Mutating a helical minibinder against a Clostridioides difficile glycosyltransferase

The site on this Clostridioides difficile glycosyltransferase mixes two kinds of chemistry. Aromatic and aliphatic side chains, spread over several helices and an adjoining loop, lie among lysines, arginines and glutamates. Covering the oily groups releases water favorably, but stripping water from a charge is costly unless the binder offers it a partner.

The target sequence, possibly one domain of the enzyme, was: MFCNDIDKFTLEFKHVLDGKRKINNPNEKLEYLHNMRILLNEYPFYNRIIKIFISELEESITESEEFKLLKDNFIIRIENMIENGKINDAKLLIEDYSKTFADDVKILNIKAILFMCEDKFEEADFALKKALSLDLENEDTIYNIEYLENLK

The starting binder, a 64-residue design with two helices, was: SKNFNFDGWSAEELFERIFEVLAEIREAAARVARSGSPEDEEELEEAYRELKAVVREYFKKIFN

Modelled complex:
């Protein structure tokens, strides 16, 4: 068994898991989650271990009102960029959103609209099908699916 | 529930236990790689279940 990366992984993982301090600030909790996701990308052989940590951390964070407000503020910023015609800036904010938050119906519909504007119809269809799986009755998703079908 | 006898454990004790369980996972995975036996695979799965439990308790201690 090749374990060259095991000592590196353990050292980096201990640095991410600072066991001597409490983390009460919502931004610090999100930084912790971001660091765990970086480890997942760097150490794919340990992804099962890291996913356990991410899952338990996400449960601890996602029920907080502070997390919901951060997510909503992010969405508002993205929508404002689109309304002001700053499409490339909106795409950068969507990438940053994805580092912190799981996909939801709102961000998936936004992504689909941008994909359709770029004639990326397969990508738009995938995003809308995912949005539909999260909420079968969402009016924006249904509208965007019909709109996409008329573009093809 | 208090599930794996972590009652009264400090965040530091849970932190240390996490790394003990990670070592147990490495050893169990090595046994599975050598034998492939169902018994060794079940020991690996039990170590992963323990990891989930100790990580849950650890995050309860360090996040509000």
């Amino acid at each position: 068994m090749f374990c060259n990366d095991i000592d590196k992984f353990t050292l980096e993982f201990k640095h991410v898991l600072d066991g001597k301090r409490k983390i009460n600030n919502p931004n610090e909790k999100l930084e912790y989650l971001h660091n765990m996701r970086i480890l997942l990308n760097e150490y794919p052989f340990y992804n099962r271990i890291i996913k356990i940590f991410i899952s338990e951390l996400e449960e601890s964070i996602t029920e907080s009102e502070e997390f919901k407000l951060l997510k909503d503020n992010f969405i508002i910023r993205i929508e404002n960029m689109i309304e002001n015609g700053k499409i490339n800036d909106a795409k950068l904010l969507i990438e940053d959103y994805s580092k912190t938050f799981a996909d939801d119906v709102k961000i998936l519909n936004i992504k689909a609209i941008l994909f359709m504007c770029e004639d990326k119809f397969e990508e738009a269809d995938f995003a809308l099908k995912k949005a539909l799986s999260l909420d079968l009755e969402n009016e924006d998703t249904i509208y965007n699916i019909e709109y996409l079908e008329n573009l093809k | 529930s208090k599930n794996f006898n972590f009652d009264g454990w400090s965040a530091e004790e849970l932190f240390e236990r996490i790394f003990e369980v990670l070592a147990e996972i490495r050893e169990a995975a090595a046994r599975v790689a050598r034998s492939g036996s169902p018994e060794d695979e079940e020991e690996l799965e039990e170590a992963y279940r323990e990891l989930k439990a100790v990580v849950r308790e650890y995050f309860k201690k360090i996040f509000n």

Nothing here was measured: the structures were predicted, and each binding outcome was computed from the modelled interface. Every mutant was made from and compared with the parent sequence, meaning the best design up to that point. All mutations were in the binder, and target residues are identified as such.

The first mutant, Y58V+N64L, showed a large decrease in predicted affinity. In the parent, Y58 on helix 2 lay against G19 of the target loop, while the terminal N64 only grazed target I23, N24 and K29. The mutant could not be placed reliably on the target. Valine may have been too short to reach the loop, but its effect was not separated from that of N64L.

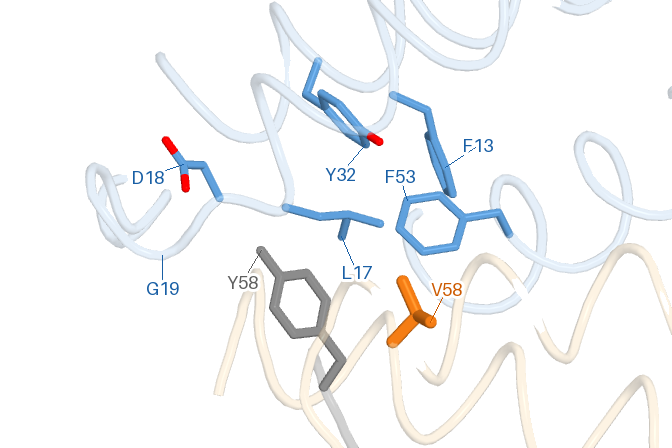
Y58V near target L17, D18 and G19, with the old side chain in gray, the new one in orange and target residues in blue. Dashes in these pictures mark polar contacts in a single prediction; the text goes by what most predictions agree on, which may be fewer bonds.

Predicted affinity also fell steeply with Y48L+I62V. Both positions were on helix 2. Y48 had rested against target R48, and I62 had touched target Y32 while forming a backbone-to-backbone hydrogen bond with target I23. No dependable binding mode emerged, so the loss could not be traced to either side chain.

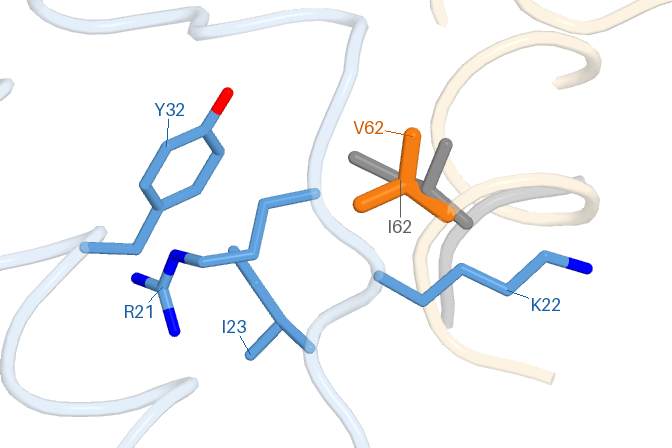
I62V beside target R21, K22, I23 and Y32.

Y48E+I62D put acids at the same positions and greatly decreased predicted affinity. Again the model settled on no trustworthy complex. Glutamate could in principle pair with target R48, but aspartate at 62 would bring a charge to the ring of target Y32, plausibly a poor exchange for a hydrocarbon.

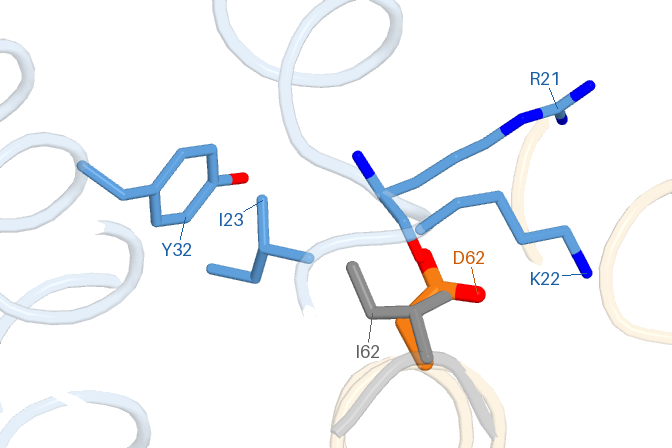
I62D beside target R21, K22, I23 and Y32.

With K61H+F63V, near the end of helix 2, predicted affinity was essentially unchanged. Position 61 only brushed target K22 in either form. F63 had contacted target I23, K29, Y32, L57 and S60, whereas valine reached just K29 and S60. The ring's broad coverage therefore seemed dispensable.

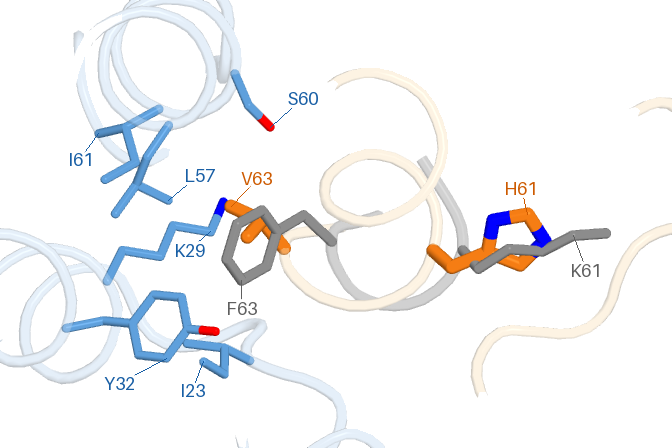
F63V and K61H, with target I23, K29, Y32, L57 and S60.

F15Y+I62V left predicted affinity about level. On helix 1, tyrosine kept the contacts of F15 with target L17 and G19. V62 retained the backbone hydrogen bond to target I23 and leaned on that residue instead of target Y32, while binder N64 gained a backbone hydrogen bond to target K22. Since valine was tolerated here, the earlier Y48L+I62V decrease probably involved Y48L, alone or in combination.

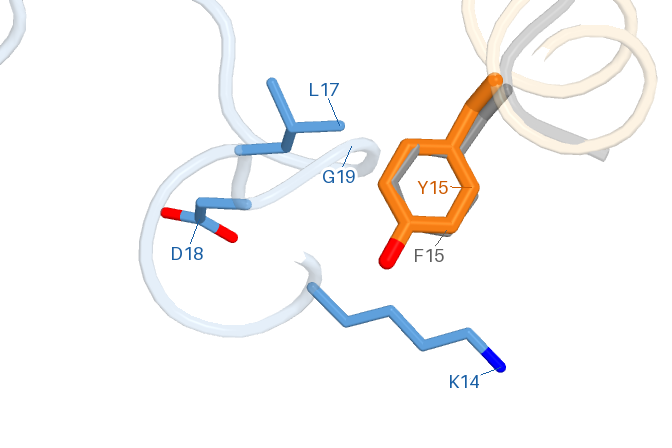
F15Y beside target K14, L17, D18 and G19.

The single mutation I62L made no appreciable difference to predicted affinity. Leucine preserved the backbone hydrogen bond and touched both I23 and Y32 of the target, although binder F59 lost contact with that tyrosine. Exchanging these isomers apparently redistributed the packing without improving it.

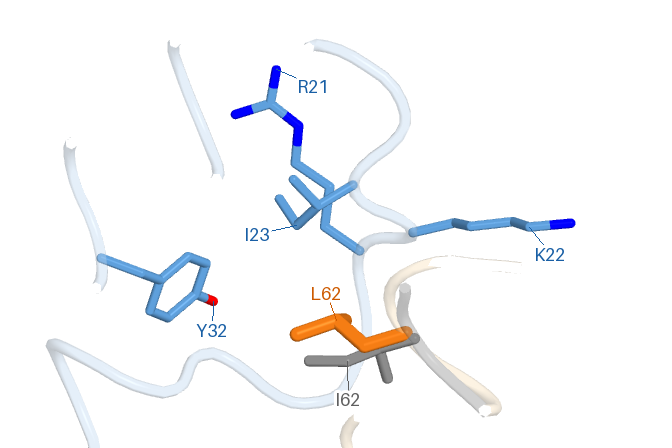
I62L beside target R21, K22, I23 and Y32.

V55A, on helix 2, produced a large increase in predicted affinity. Alanine touched the same target residues as valine, F53 and E56. The differences lay elsewhere: binder I18 and Y58 both gained contact with target L17, and binder F15 lost target G19. One reading is that branched valine had propped the surfaces apart, and that a methyl group let its neighbors settle closer. Alanine also favors helices more than valine does. This mutant became the parent sequence.

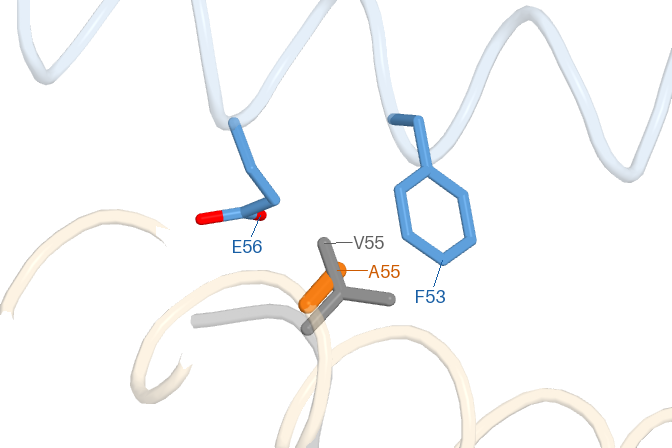
V55A beside target F53 and E56.

On that background, F63A held predicted affinity steady. Removing the ring gave up packing against target I23, K29, L57, S60 and I61. In exchange, the backbone at 63 formed a hydrogen bond to target K29, and binder I62 gained contact with target I23, which may have compensated. The mutation was not kept.

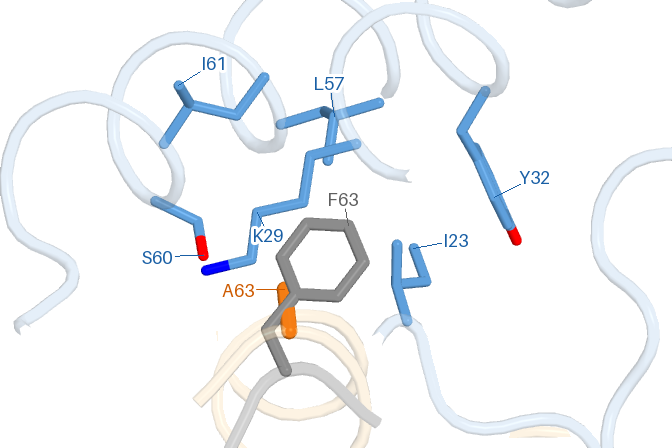
F63A among target I23, K29, Y32, L57, S60 and I61.

Predicted affinity increased with R26F+F63L. On helix 1, R26 had touched only target I6, whereas phenylalanine reached target I6, F9, Y46 and I49, a largely nonpolar cluster well suited to an aromatic ring. L63 stayed against target I23, K29 and L57 and added a backbone hydrogen bond to that lysine. Binder F15 regained target G19, while binder Y58 stopped packing against target L17. The wider reach at 26 was an attractive explanation, but neither mutation was tested alone. Both joined V55A in the parent sequence.

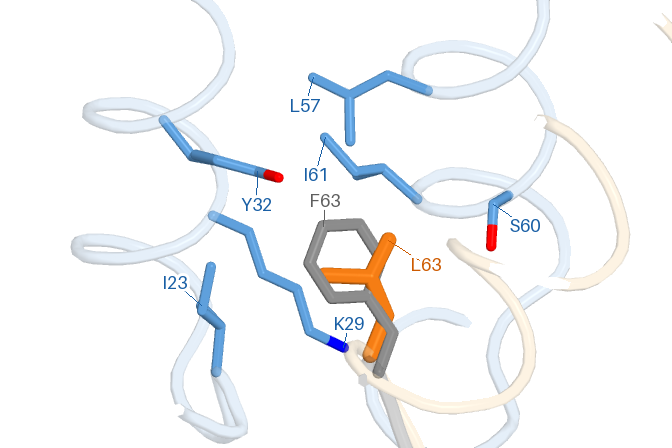
F63L among target I23, K29, Y32, L57, S60 and I61.

A29D had little effect on predicted affinity. Neither residue at this helix 1 position made a consistent contact with the target, so the new charge presumably stayed in water. Binder Y48 picked up target I49, without evident benefit.

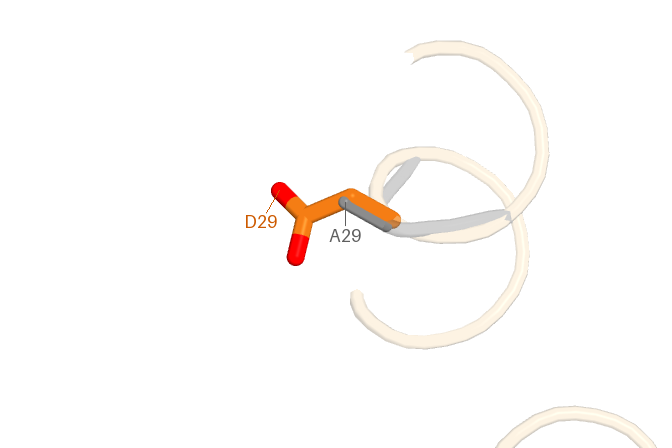
A29D, with no target residue close enough to be drawn.

For F59S+L63V, predicted affinity decreased sharply. F59 on helix 2 had been surrounded by target L17, Y32, F53, E56 and L57, and the mutant had no convincing bound arrangement. Position 63 had accepted valine and alanine in earlier backgrounds, making F59S the likelier cause. A small, polar serine could hardly fill the space left by the ring.

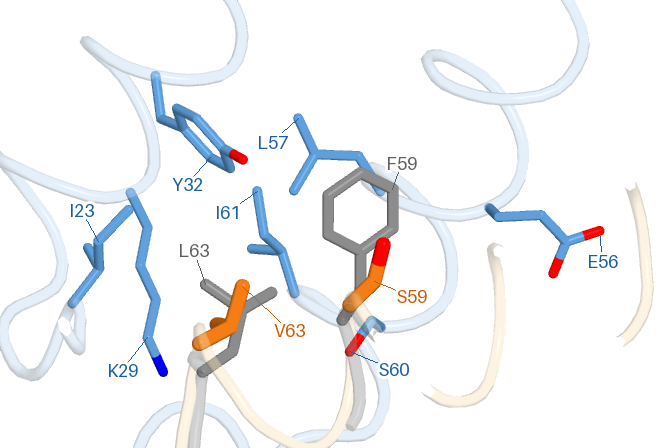
F59S and L63V, with the mutant laid onto the earlier design's pose near target I23, K29, Y32, E56 and L57.

F15Y+L51E likewise brought a large decrease in predicted affinity, leaving the binder's placement uncertain. F15 had touched target K14, L17 and G19, and L51 on helix 2 had covered target I49 and F53. Because F15Y had been tolerated before, suspicion fell on forcing a carboxylate against those two nonpolar residues, although L51E was not tested separately.

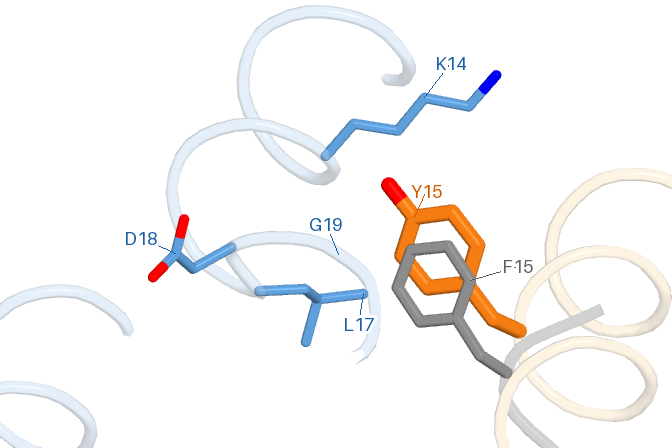
F15Y beside target K14, L17, D18 and G19.

Predicted affinity stayed about the same after F19E. This helix 1 phenylalanine had spanned target T10, F13, K14 and L17. Glutamate kept only target K14 but formed a salt bridge with it, and binder Y58 again packed against target L17. A charge with a nearby partner could apparently offset lost nonpolar contact, though not by enough to replace the parent.

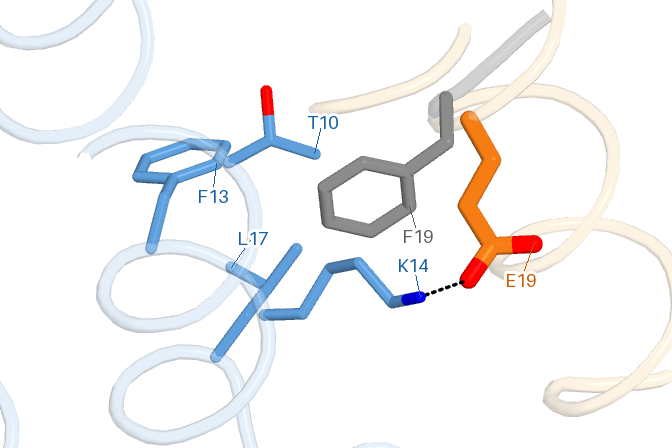
F19E beside target T10, F13, K14 and L17.

L51Q was also neutral for predicted affinity. Glutamine stayed against target F53 but lost target I49. Binder L22 shifted from target F13 to F9, and binder F15 let go of target G19. Position 51 thus accepted an uncharged polar group, suggesting that any harm from glutamate there came from its charge.

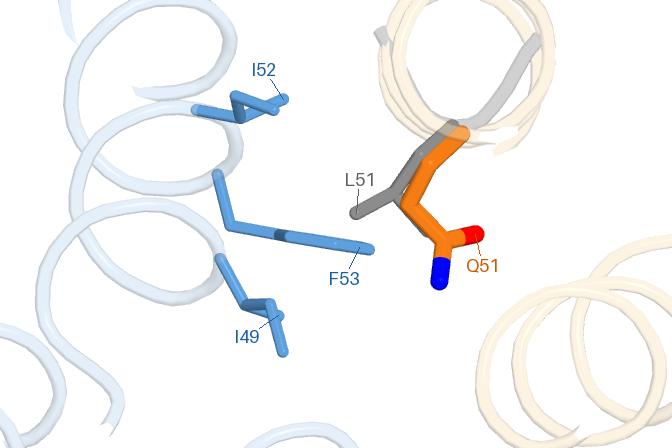
L51Q beside target I49, I52 and F53.

F59L+I62Q decreased predicted affinity greatly, and the binder moved on the target. L59 touched only target S60, having left the phenylalanine's pocket. Q62 lost both the backbone hydrogen bond to target I23 and the contact with target Y32, merely skimming target S60 and S64. Binder K52 and A55 also stopped packing against target E56. This fitted a need for nonpolar bulk at 59 and 62, without showing which mattered more.

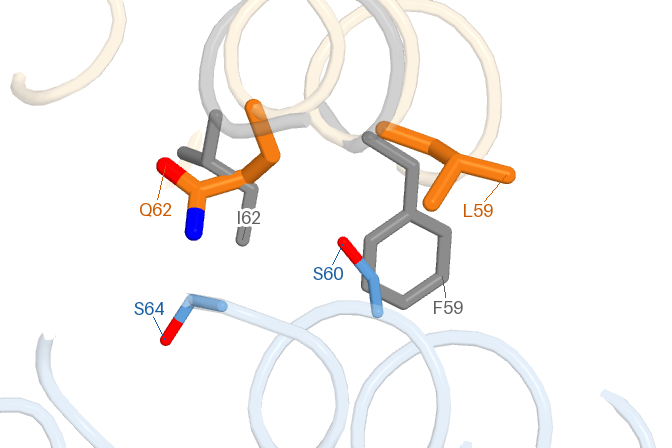
F59L and I62Q near target S60 and S64, with the old binder laid onto the new pose.

A decrease in predicted affinity followed Y48D+L63I. Tyrosine had lain against target R48 and I52. Aspartate instead formed a salt bridge to that arginine, but binder E45 lost its own bridge to it. I63 added contacts with target Y32 and S60 while losing the backbone hydrogen bond to target K29. The binder may have surrendered the tyrosine's packing just to swap one ion pair for another, though L63I could have contributed.

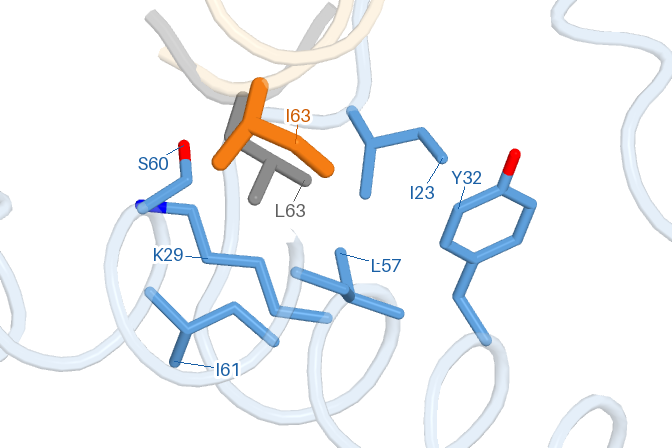
L63I among target I23, K29, Y32, L57 and S60.

E16D did not noticeably alter predicted affinity. Neither acid at this helix 1 position engaged the target consistently, so shortening the side chain had little to disturb.

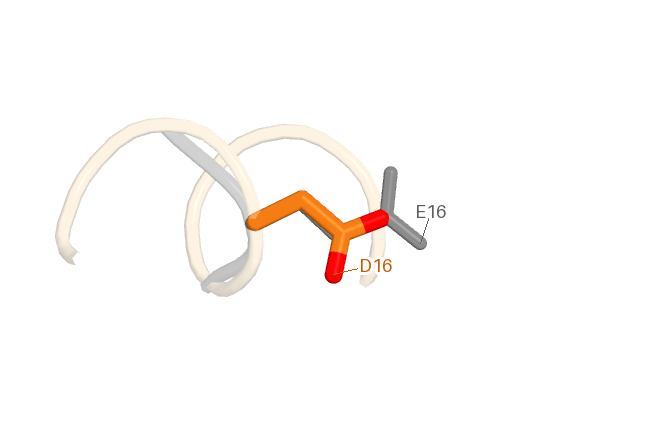
E16D, with no target residue near enough to be shown.

With A55F+L63F, predicted affinity dropped far below that of the parent. F55 reached target F13 and I52 in addition to F53 and E56. F63 added target Y32 and S60 but lost the backbone hydrogen bond to target K29, and binder K52 gained a salt bridge to target E56. However, binder I18 and L51 both lost target F53, and binder Y58 lost its hydrogen bond to the backbone of target L17. Phenylalanine at 63 had been tolerated earlier, so the ring at 55 probably acted as a wedge, gaining contacts at its neighbors' expense.

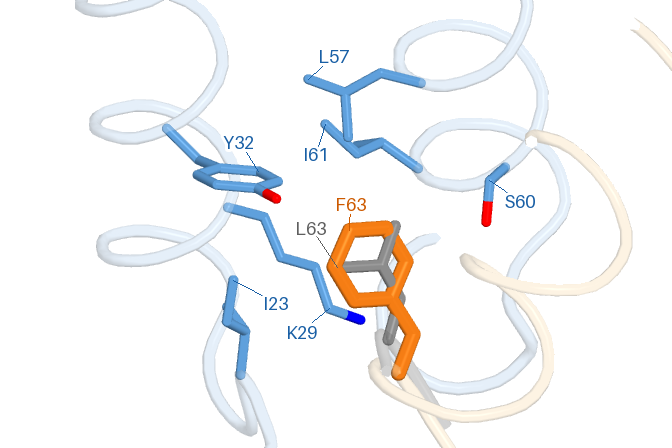
L63F among target I23, K29, Y32, L57 and S60.

The best design overall was R26F+V55A+F63L, with a confidently modelled interface and a large increase in predicted affinity over the start. Its sequence was: SKNFNFDGWSAEELFERIFEVLAEIFEAAARVARSGSPEDEEELEEAYRELKAVAREYFKKILN

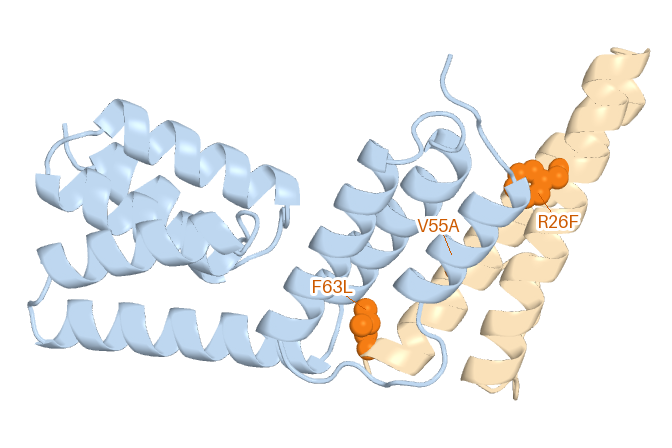
The whole final complex, with the target in pale blue, the binder in pale orange and the side chains of R26F, V55A and F63L as orange spheres.

The predictions favored a close-fitting nonpolar face over target L17, I49 and F53, supplied by binder F15, I18, L22 and L51. The clearest preference was for a small residue at 55, where alanine faced target F53 and E56. Larger groups were favored on either side: phenylalanine at 59 against target Y32, F53 and L57, and probably phenylalanine at 26 against target I6, F9 and Y46. Position 62 suited an aliphatic residue with its backbone bonded to target I23. The favored design also kept tyrosines at 48 and 58, and salt bridges from binder E45 to target R48 and from binder R56 to target E56 and E59.

Position 63 tolerated several sizes, 19 accepted an acid paired with target K14, and 51 accepted glutamine. The changes to avoid, inferred mostly from double mutants, were bulk at 55, acids at 51 or 62, and loss of the rings at 48, 58 or 59.